Student: What stands out at this site on the target, a bacterial cyclophilin-like fold protein?

Tutor: A tryptophan on a strand, whose broad ring forms an aromatic patch with a tyrosine and a second tryptophan. All structures and binding changes here are computed, with no measurement to confirm them.

Student: The target sequence is: MPDTVRLSIDYQTFEIALYDNATTRAMCAALPQTIAMTRWGGEYYGSFSTRIAVDSDRRSDFQPGEVALWPAGNAFCIFFGPTPVSTGETPRMASPGVAIGKIAGDIEALHEMDDDIVATLSK

The starting minibinder, our initial template, is: MKRRRYELTEEEKERQKIARELHEKMKKKMKETGKESDEAEVLMFSLLMGYLRTGIKDEEILKYFFN

Folding the sequences together gives this model.
Amino acid sequence: MPDTVRLSIDYQTFEIALYDNATTRAMCAALPQTIAMTRWGGEYYGSFSTRIAVDSDRRSDFQPGEVALWPAGNAFCIFFGPTPVSTGETPRMASPGVAIGKIAGDIEALHEMDDDIVATLSK
Amino acid sequence: MKRRRYELTEEEKERQKIARELHEKMKKKMKETGKESDEAEVLMFSLLMGYLRTGIKDEEILKYFFN
């Protein structure tokens, strides 16, 4: 399993530093993935084209720059600010999900992107 | 430093407040009934997203949680 994966949106690229867990390994085995994503407050979410096996601890609270799998929707999530269900200034998933990794470096561009985007995850 | 965040209308702000309250009620209900399932989570998200977009609470989903 690689230490990082590439996230490409439009002409912007980001590197995601992966956490080491069973779900991250399952996601990597399914790459590349092209994901249609929708903005929901300080989050983008969109379903993977294949079912990602979930076998890891879950949590609801995340930090800006973290990415996650929402098992109920088989969805990739990118957090960059508070979501409609956040209780404060940090991202909150509507129900518990698996932390996949964190974008290395500056995420400010995510705040300026369209409501609907197409993301590509690749090794 | 310029604001880059999408600015919400007053209607959207009111919907977001109500959605947060509804989210907490649904989570509480799931915990009280022991029905913490993928189905319940998808229904909860669907209700919140639909309400935030349209102002309409899906009655079938409300019944699922609150009878």

How do they meet?

Tutor: From the binder's second helix, F45 rests against target W40, Y45 and W70, L52 against W40 and P84, and E41 hydrogen-bonds to S95. From its first helix, H23 contacts target V85 and hydrogen-bonds to the backbone of A94.

Student: What happens with the binder swaps E24→D, M44→L and L48→I?

Tutor: They are predicted to weaken binding. The shorter D24 loses the salt bridge to target R92. In the second helix, L44 gives up light contact with target A94 and S95, and I48 with V85. Binder E41 also loses its hydrogen bond, so blame is hard to assign.

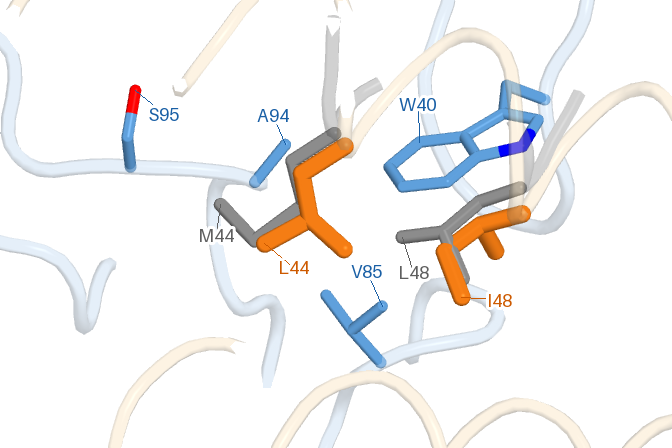
Binder swaps L48→I and M44→L, old side chains gray and new ones orange, with target W40, V85, A94 and S95 in blue. The close-ups each come from a single predicted structure, whose polar contacts are dashed; a bond that most other predictions lack is treated as absent in the text.

Student: And R4→N with R20→K?

Tutor: The predicted effect is neutral. Loop position 4 has no lasting contact either way. In the first helix, K20 trades target V85 for P84 and a hydrogen bond to the S86 backbone. Gains and losses elsewhere may cancel, and the template stays.

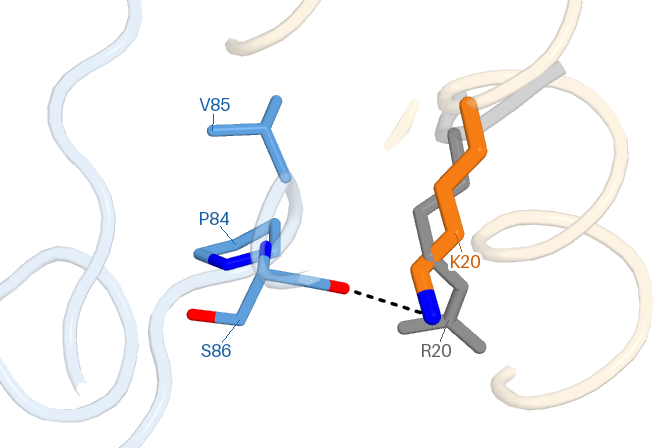
R20→K with target P84, V85 and S86.

Student: How about R4→H, H23→V and E41→S?

Tutor: That is computed to be unfavorable. Binder V23 still touches target V85, but its side chain cannot hydrogen-bond to A94. The small S41 keeps the bond to S95 while losing the packing against it and A72. H4 only grazes target E112.

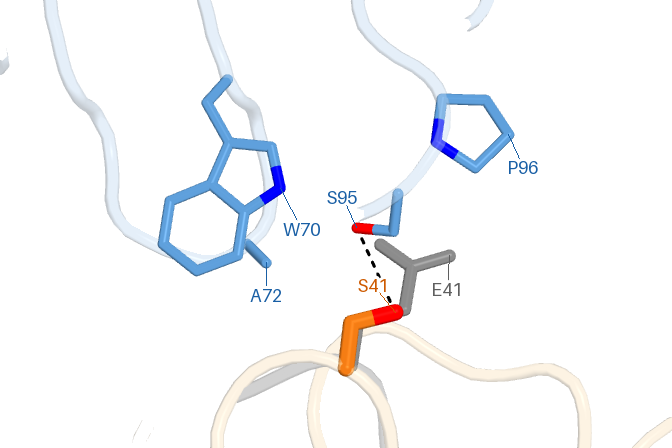
E41→S with target W70, A72, S95 and P96.

Student: What do aromatic rings do in M44→F and R53→Y?

Tutor: The predicted effect is negative. Y53, in the second helix, gains a hydrogen bond to the target's R39 backbone. But F44 finds no stable contact, and binder H23 stops packing against target A94, which may outweigh that gain.

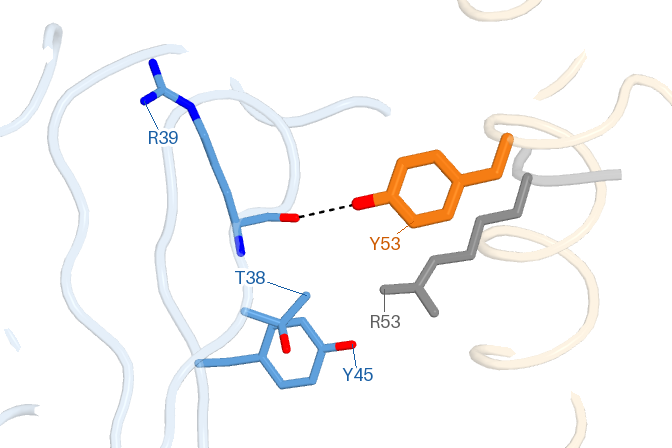
R53→Y with target T38, R39 and Y45.

Student: What about R3→K and Y6→E in the opening loop?

Tutor: They are predicted to strengthen binding, and this variant becomes the template. Neither position holds a contact with the target before or after, so contacts don't explain it.

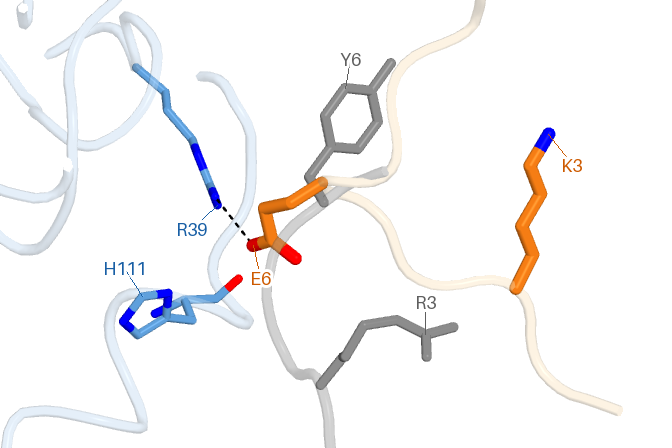
R3→K and Y6→E near target R39 and H111, with the old binder overlaid on the new pose.

Student: Suppose we add H23→N and M49→P.

Tutor: The predicted effect is strongly negative, and no reliable bound arrangement emerges. Binder M49 lies against target W40 and Y45 in the template. Proline lacks the backbone hydrogen a helix needs, so it may disrupt the second helix, though neither swap is isolated.

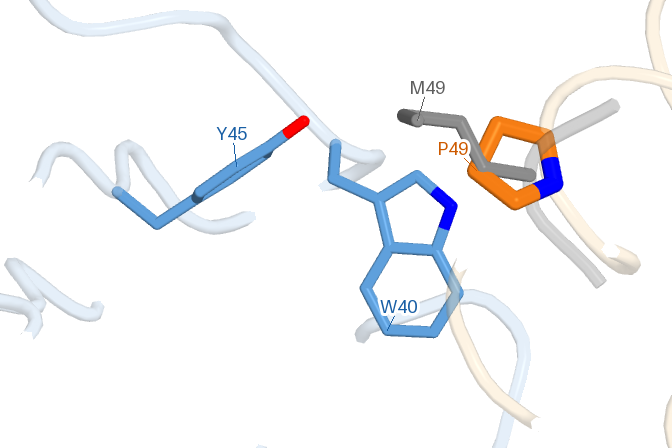
M49→P by target W40 and Y45, with the variant overlaid on the earlier pose.

Student: And K3→N with M49→T?

Tutor: This pair is computed to be favorable, and both swaps enter the template. The smaller T49 keeps target W40 and lets go of Y45, while position 3 stays out of contact. Nothing is visibly gained, so the reason is unclear.

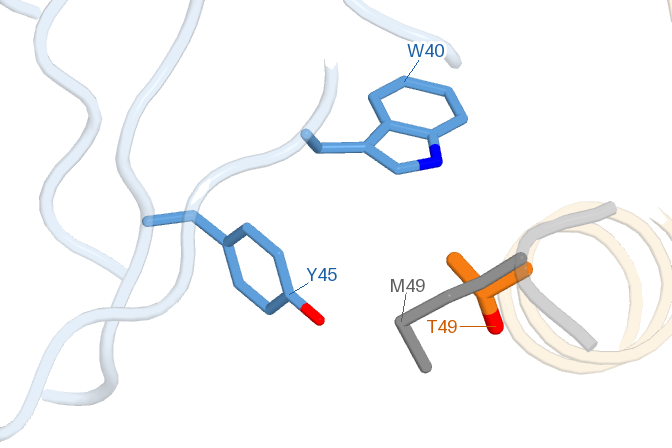
M49→T with target W40 and Y45.

Student: How do R5→Y, H23→Y and D38→E fare?

Tutor: Together they are predicted to weaken binding. Y23 keeps the hydrogen bond to target A94 but not the packing there, and Y5 only brushes the target. E38, in the second helix, adds a salt bridge to target R51. However, binder L52 leaves W40 and E24 loses R92, so new polar contacts may not repay the losses.

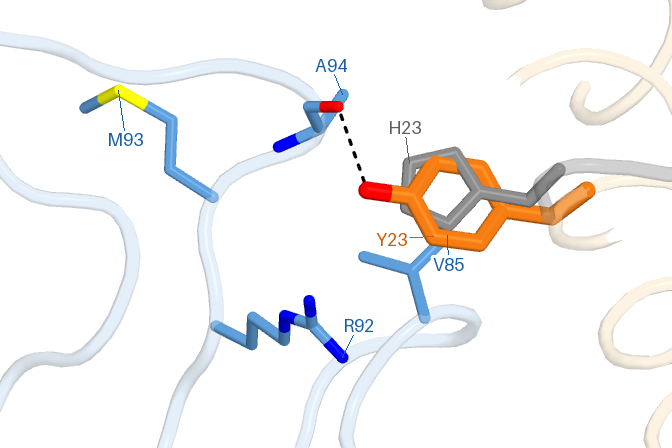
H23→Y with target V85, R92, M93 and A94.

Student: What comes of K27→M, V42→I and T49→M?

Tutor: Predicted binding is about unchanged, so none is kept. In the first helix, M27 removes a positive charge near target R92 and settles against S95, though binder E24 loses its salt bridge. In the second, I42 touches target A72 as valine does, and M49 stays on W40.

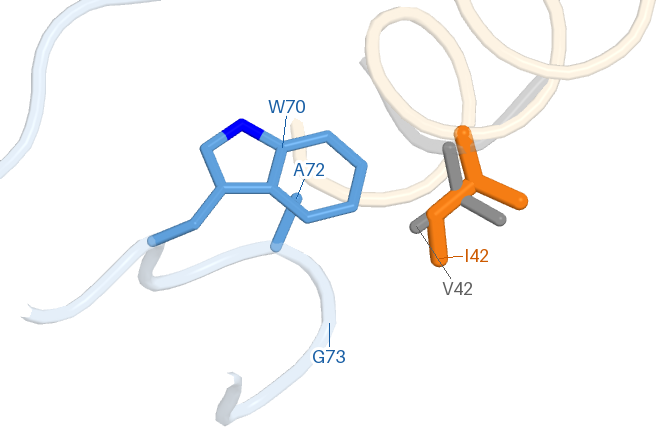
V42→I with target W70, A72 and G73.

Student: And the loop swaps N3→K and K35→N?

Tutor: Their computed effect is neutral. K3 skims target R39 and H111, and position 35 remains out of contact. Binder K2 gains a salt bridge to target D114, perhaps too exposed to water to matter.

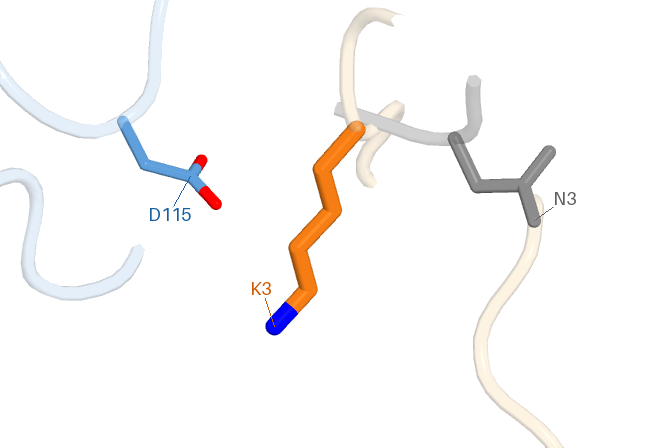
N3→K with target D115.

Student: What about R4→Q, E24→P and D38→L?

Tutor: They are predicted to weaken binding sharply, leaving no dependable pose. In the template, R4 grazes target R39, H111 and E112, E24 pairs with R92, and D38 touches A72. Proline inside the first helix is a plausible cause, but the other swaps may contribute.

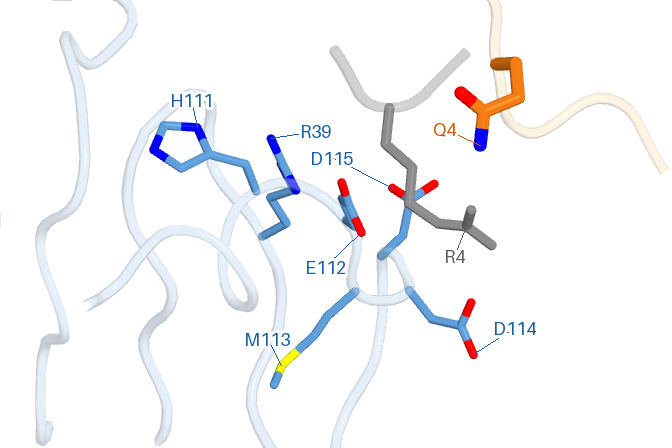
R4→Q near target R39, H111 and E112, with the variant overlaid on the earlier pose.

Student: What if we combine H23→N, K27→L and V42→I?

Tutor: The predicted effect is positive, and all three join the template. N23 retains target V85 and the hydrogen bond to the A94 backbone. L27 removes the like charge near R92 and lies against S95, while I42 stays on A72. Binder M44 now packs against A94, although E24's salt bridge goes. A snugger fit on this target loop may explain it, with no single swap credited. It also points to proline as the trouble when N23 came with P49.

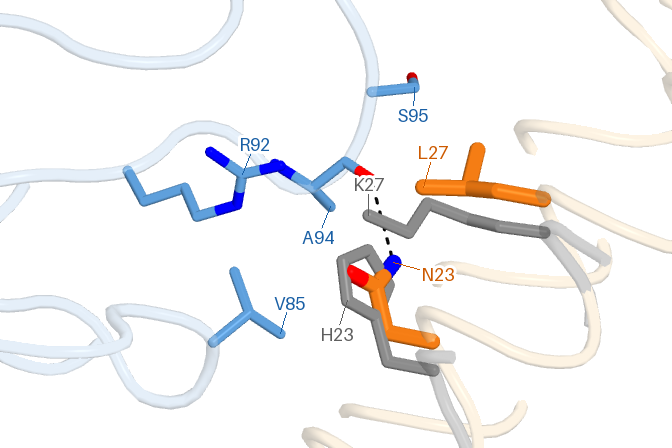
H23→N and K27→L with target V85, R92, A94 and S95.

Student: How do L27→W and F45→M compare with that?

Tutor: They are computed to be unfavorable. W27 adds target P96 to its S95 contact, but binder M45 holds only W40 and W70, losing the target's Y45. A flexible chain probably fills this aromatic patch less well than a flat ring.

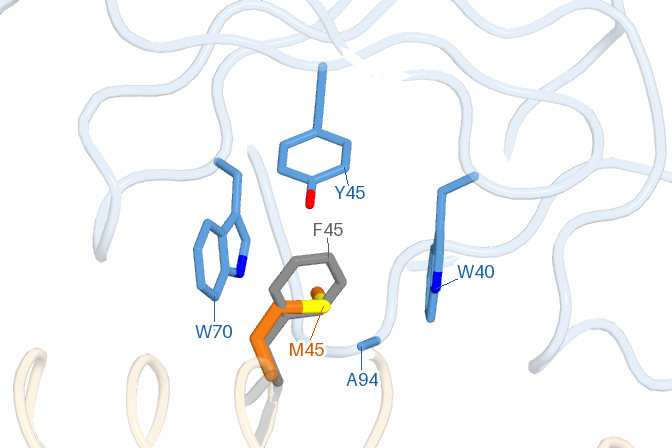
F45→M with target W40, Y45, W70 and A94.

Student: And R5→P with T49→K?

Tutor: Binding is predicted to stay much the same, so the template stands. P5, in a loop, drops a faint contact with target H111. K49 stays against target W40 and adds a hydrogen bond to Y45, without evident benefit.

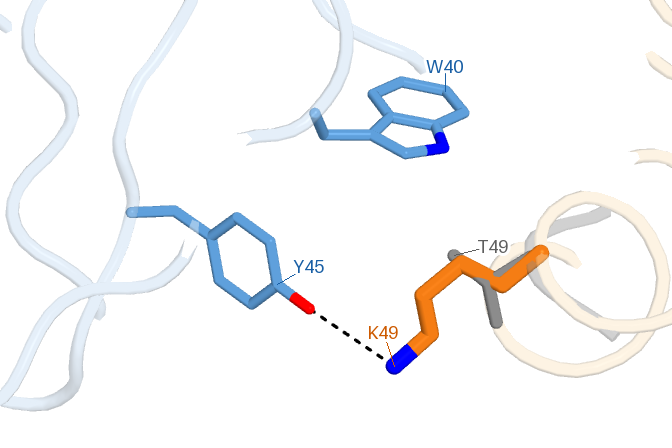
T49→K with target W40 and Y45.

Student: What do E41→I and F45→Y do?

Tutor: The pair is computed to be strongly unfavorable. I41 touches target W70, A72 and S95 but cannot hydrogen-bond to the serine. The binder's new tyrosine keeps all three aromatic partners and hydrogen-bonds to target Y45. Losing the polar partner of S95 may be costly, though the swaps aren't separated.

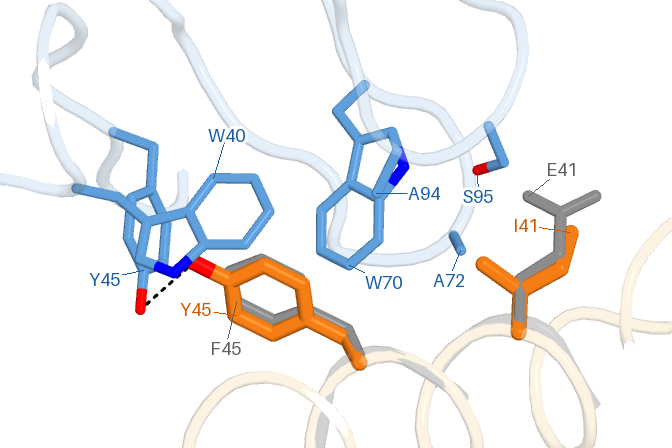
F45→Y and E41→I with target W40, Y45, W70, A72 and S95.

Student: What about R5→L with E41→N?

Tutor: The predicted effect is neutral, and neither is kept. L5 moves from target H111 to P82. N41 preserves both the A72 contact and the hydrogen bond to S95, suggesting that position 41 can do without a charge.

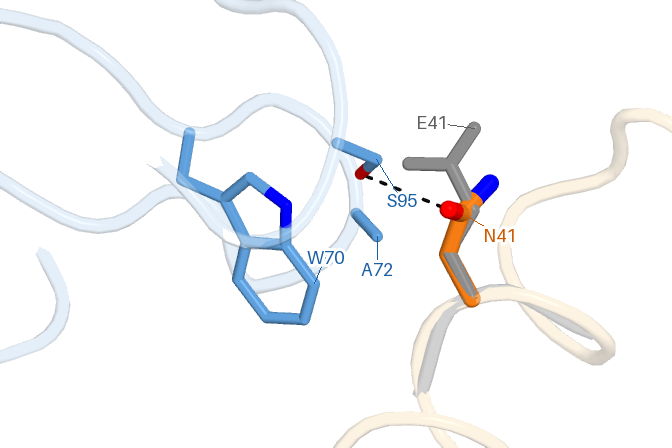
E41→N with target W70, A72 and S95.

Student: And R5→L paired with F45→Y?

Tutor: That is predicted to weaken binding. L5 makes no lasting contact, while the binder's tyrosine again keeps the aromatic packing and hydrogen-bonds to target Y45. Since R5→L appeared in a neutral variant, suspicion falls on the tyrosine. Its hydroxyl may cost more to take out of water than the bond returns.

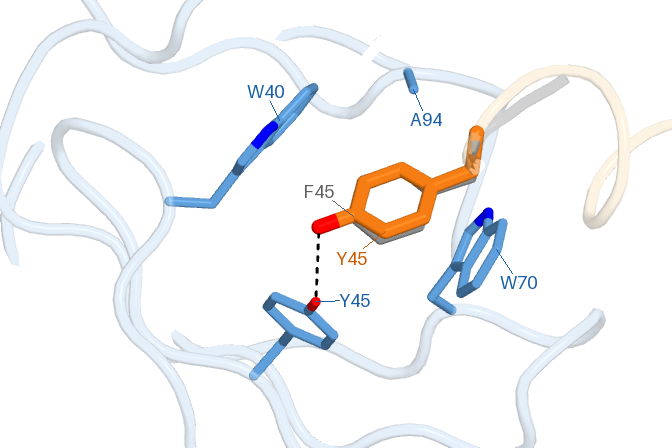
F45→Y with target W40, Y45, W70 and A94.

Student: How does L27→F with L52→E turn out?

Tutor: The predicted effect is negative and large. F27 spreads across target A94, S95 and P96, but E52 loses W40 and keeps only P84. Putting a charge where leucine covers the tryptophan is the likelier cause, though unproven.

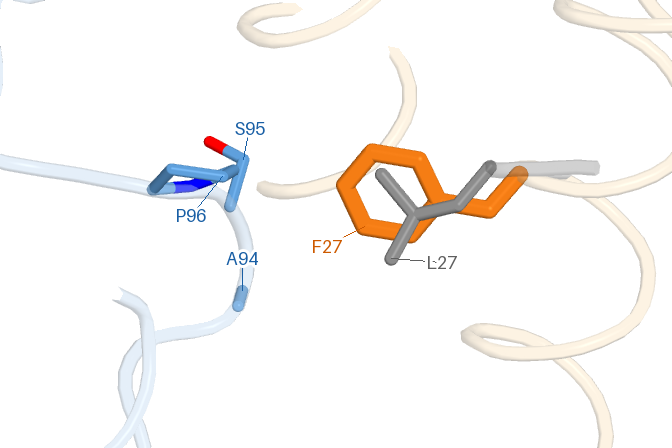
L27→F with target A94, S95 and P96.

Student: And M1→Q, D38→I and F45→Y?

Tutor: They are computed to be unfavorable. Q1 brushes target D114, and I38 touches A72 as aspartate does. The binder's tyrosine once more hydrogen-bonds to target Y45, yet every variant carrying it falls behind the template.

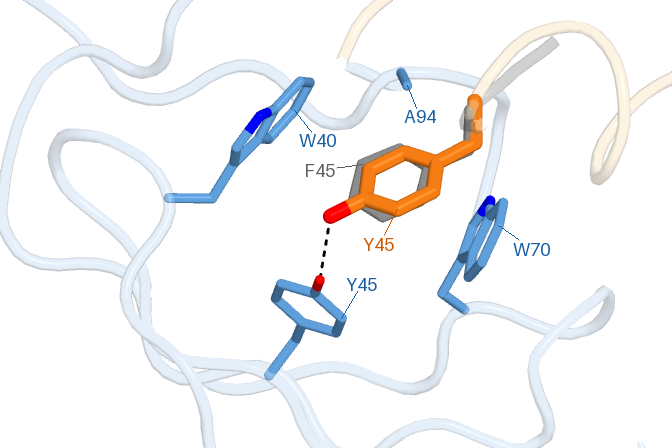
F45→Y beside target W40, Y45, W70 and A94.

Student: Which design comes out best overall?

Tutor: The template carrying R3→N, Y6→E, H23→N, K27→L, V42→I and M49→T. It is predicted to bind far more strongly than the start, with a confidently modelled interface. Its sequence is: MKNRREELTEEEKERQKIARELNEKMLKKMKETGKESDEAEILMFSLLTGYLRTGIKDEEILKYFFN

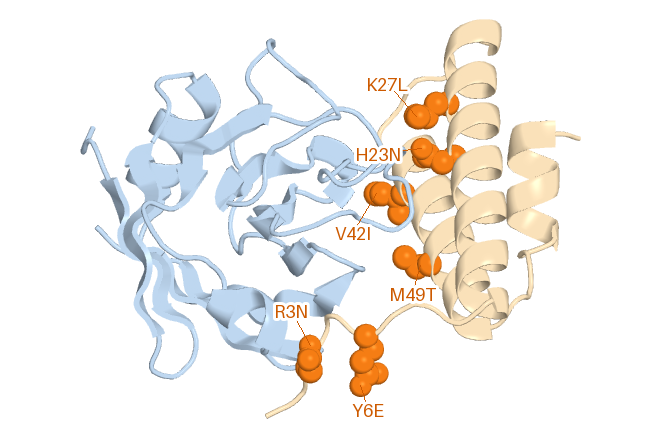
The final complex, target pale blue and binder pale orange, with side chains that differ from the start as orange spheres.

Student: So what does this target want from a binder?

Tutor: The predictions favor nonpolar cover for its aromatic patch: phenylalanine at binder position 45 against target W40, Y45 and W70, and leucine at 52 against W40 and P84. Position 49 also meets W40, with threonine, methionine and lysine all tolerated.

Along the target's loops, they favor a polar side chain at binder 41 that hydrogen-bonds to S95 and packs against A72, as glutamate or asparagine does. At 23, they favor a modest hydrogen-bond donor such as asparagine for the A94 backbone, accompanied by leucine at 27 on S95 and isoleucine at 42 on A72. Binder Q16, R20, D38 and M44 complete the packing on target P84, V85, A72 and A94, while the salt bridge to R92 appears dispensable.

Judging from combined swaps, the predictions argue against proline in either helix, tyrosine or methionine at binder 45, a negative charge at 52, and a purely hydrophobic side chain at 41. An added hydrogen bond or salt bridge is not in itself a sign of stronger predicted binding.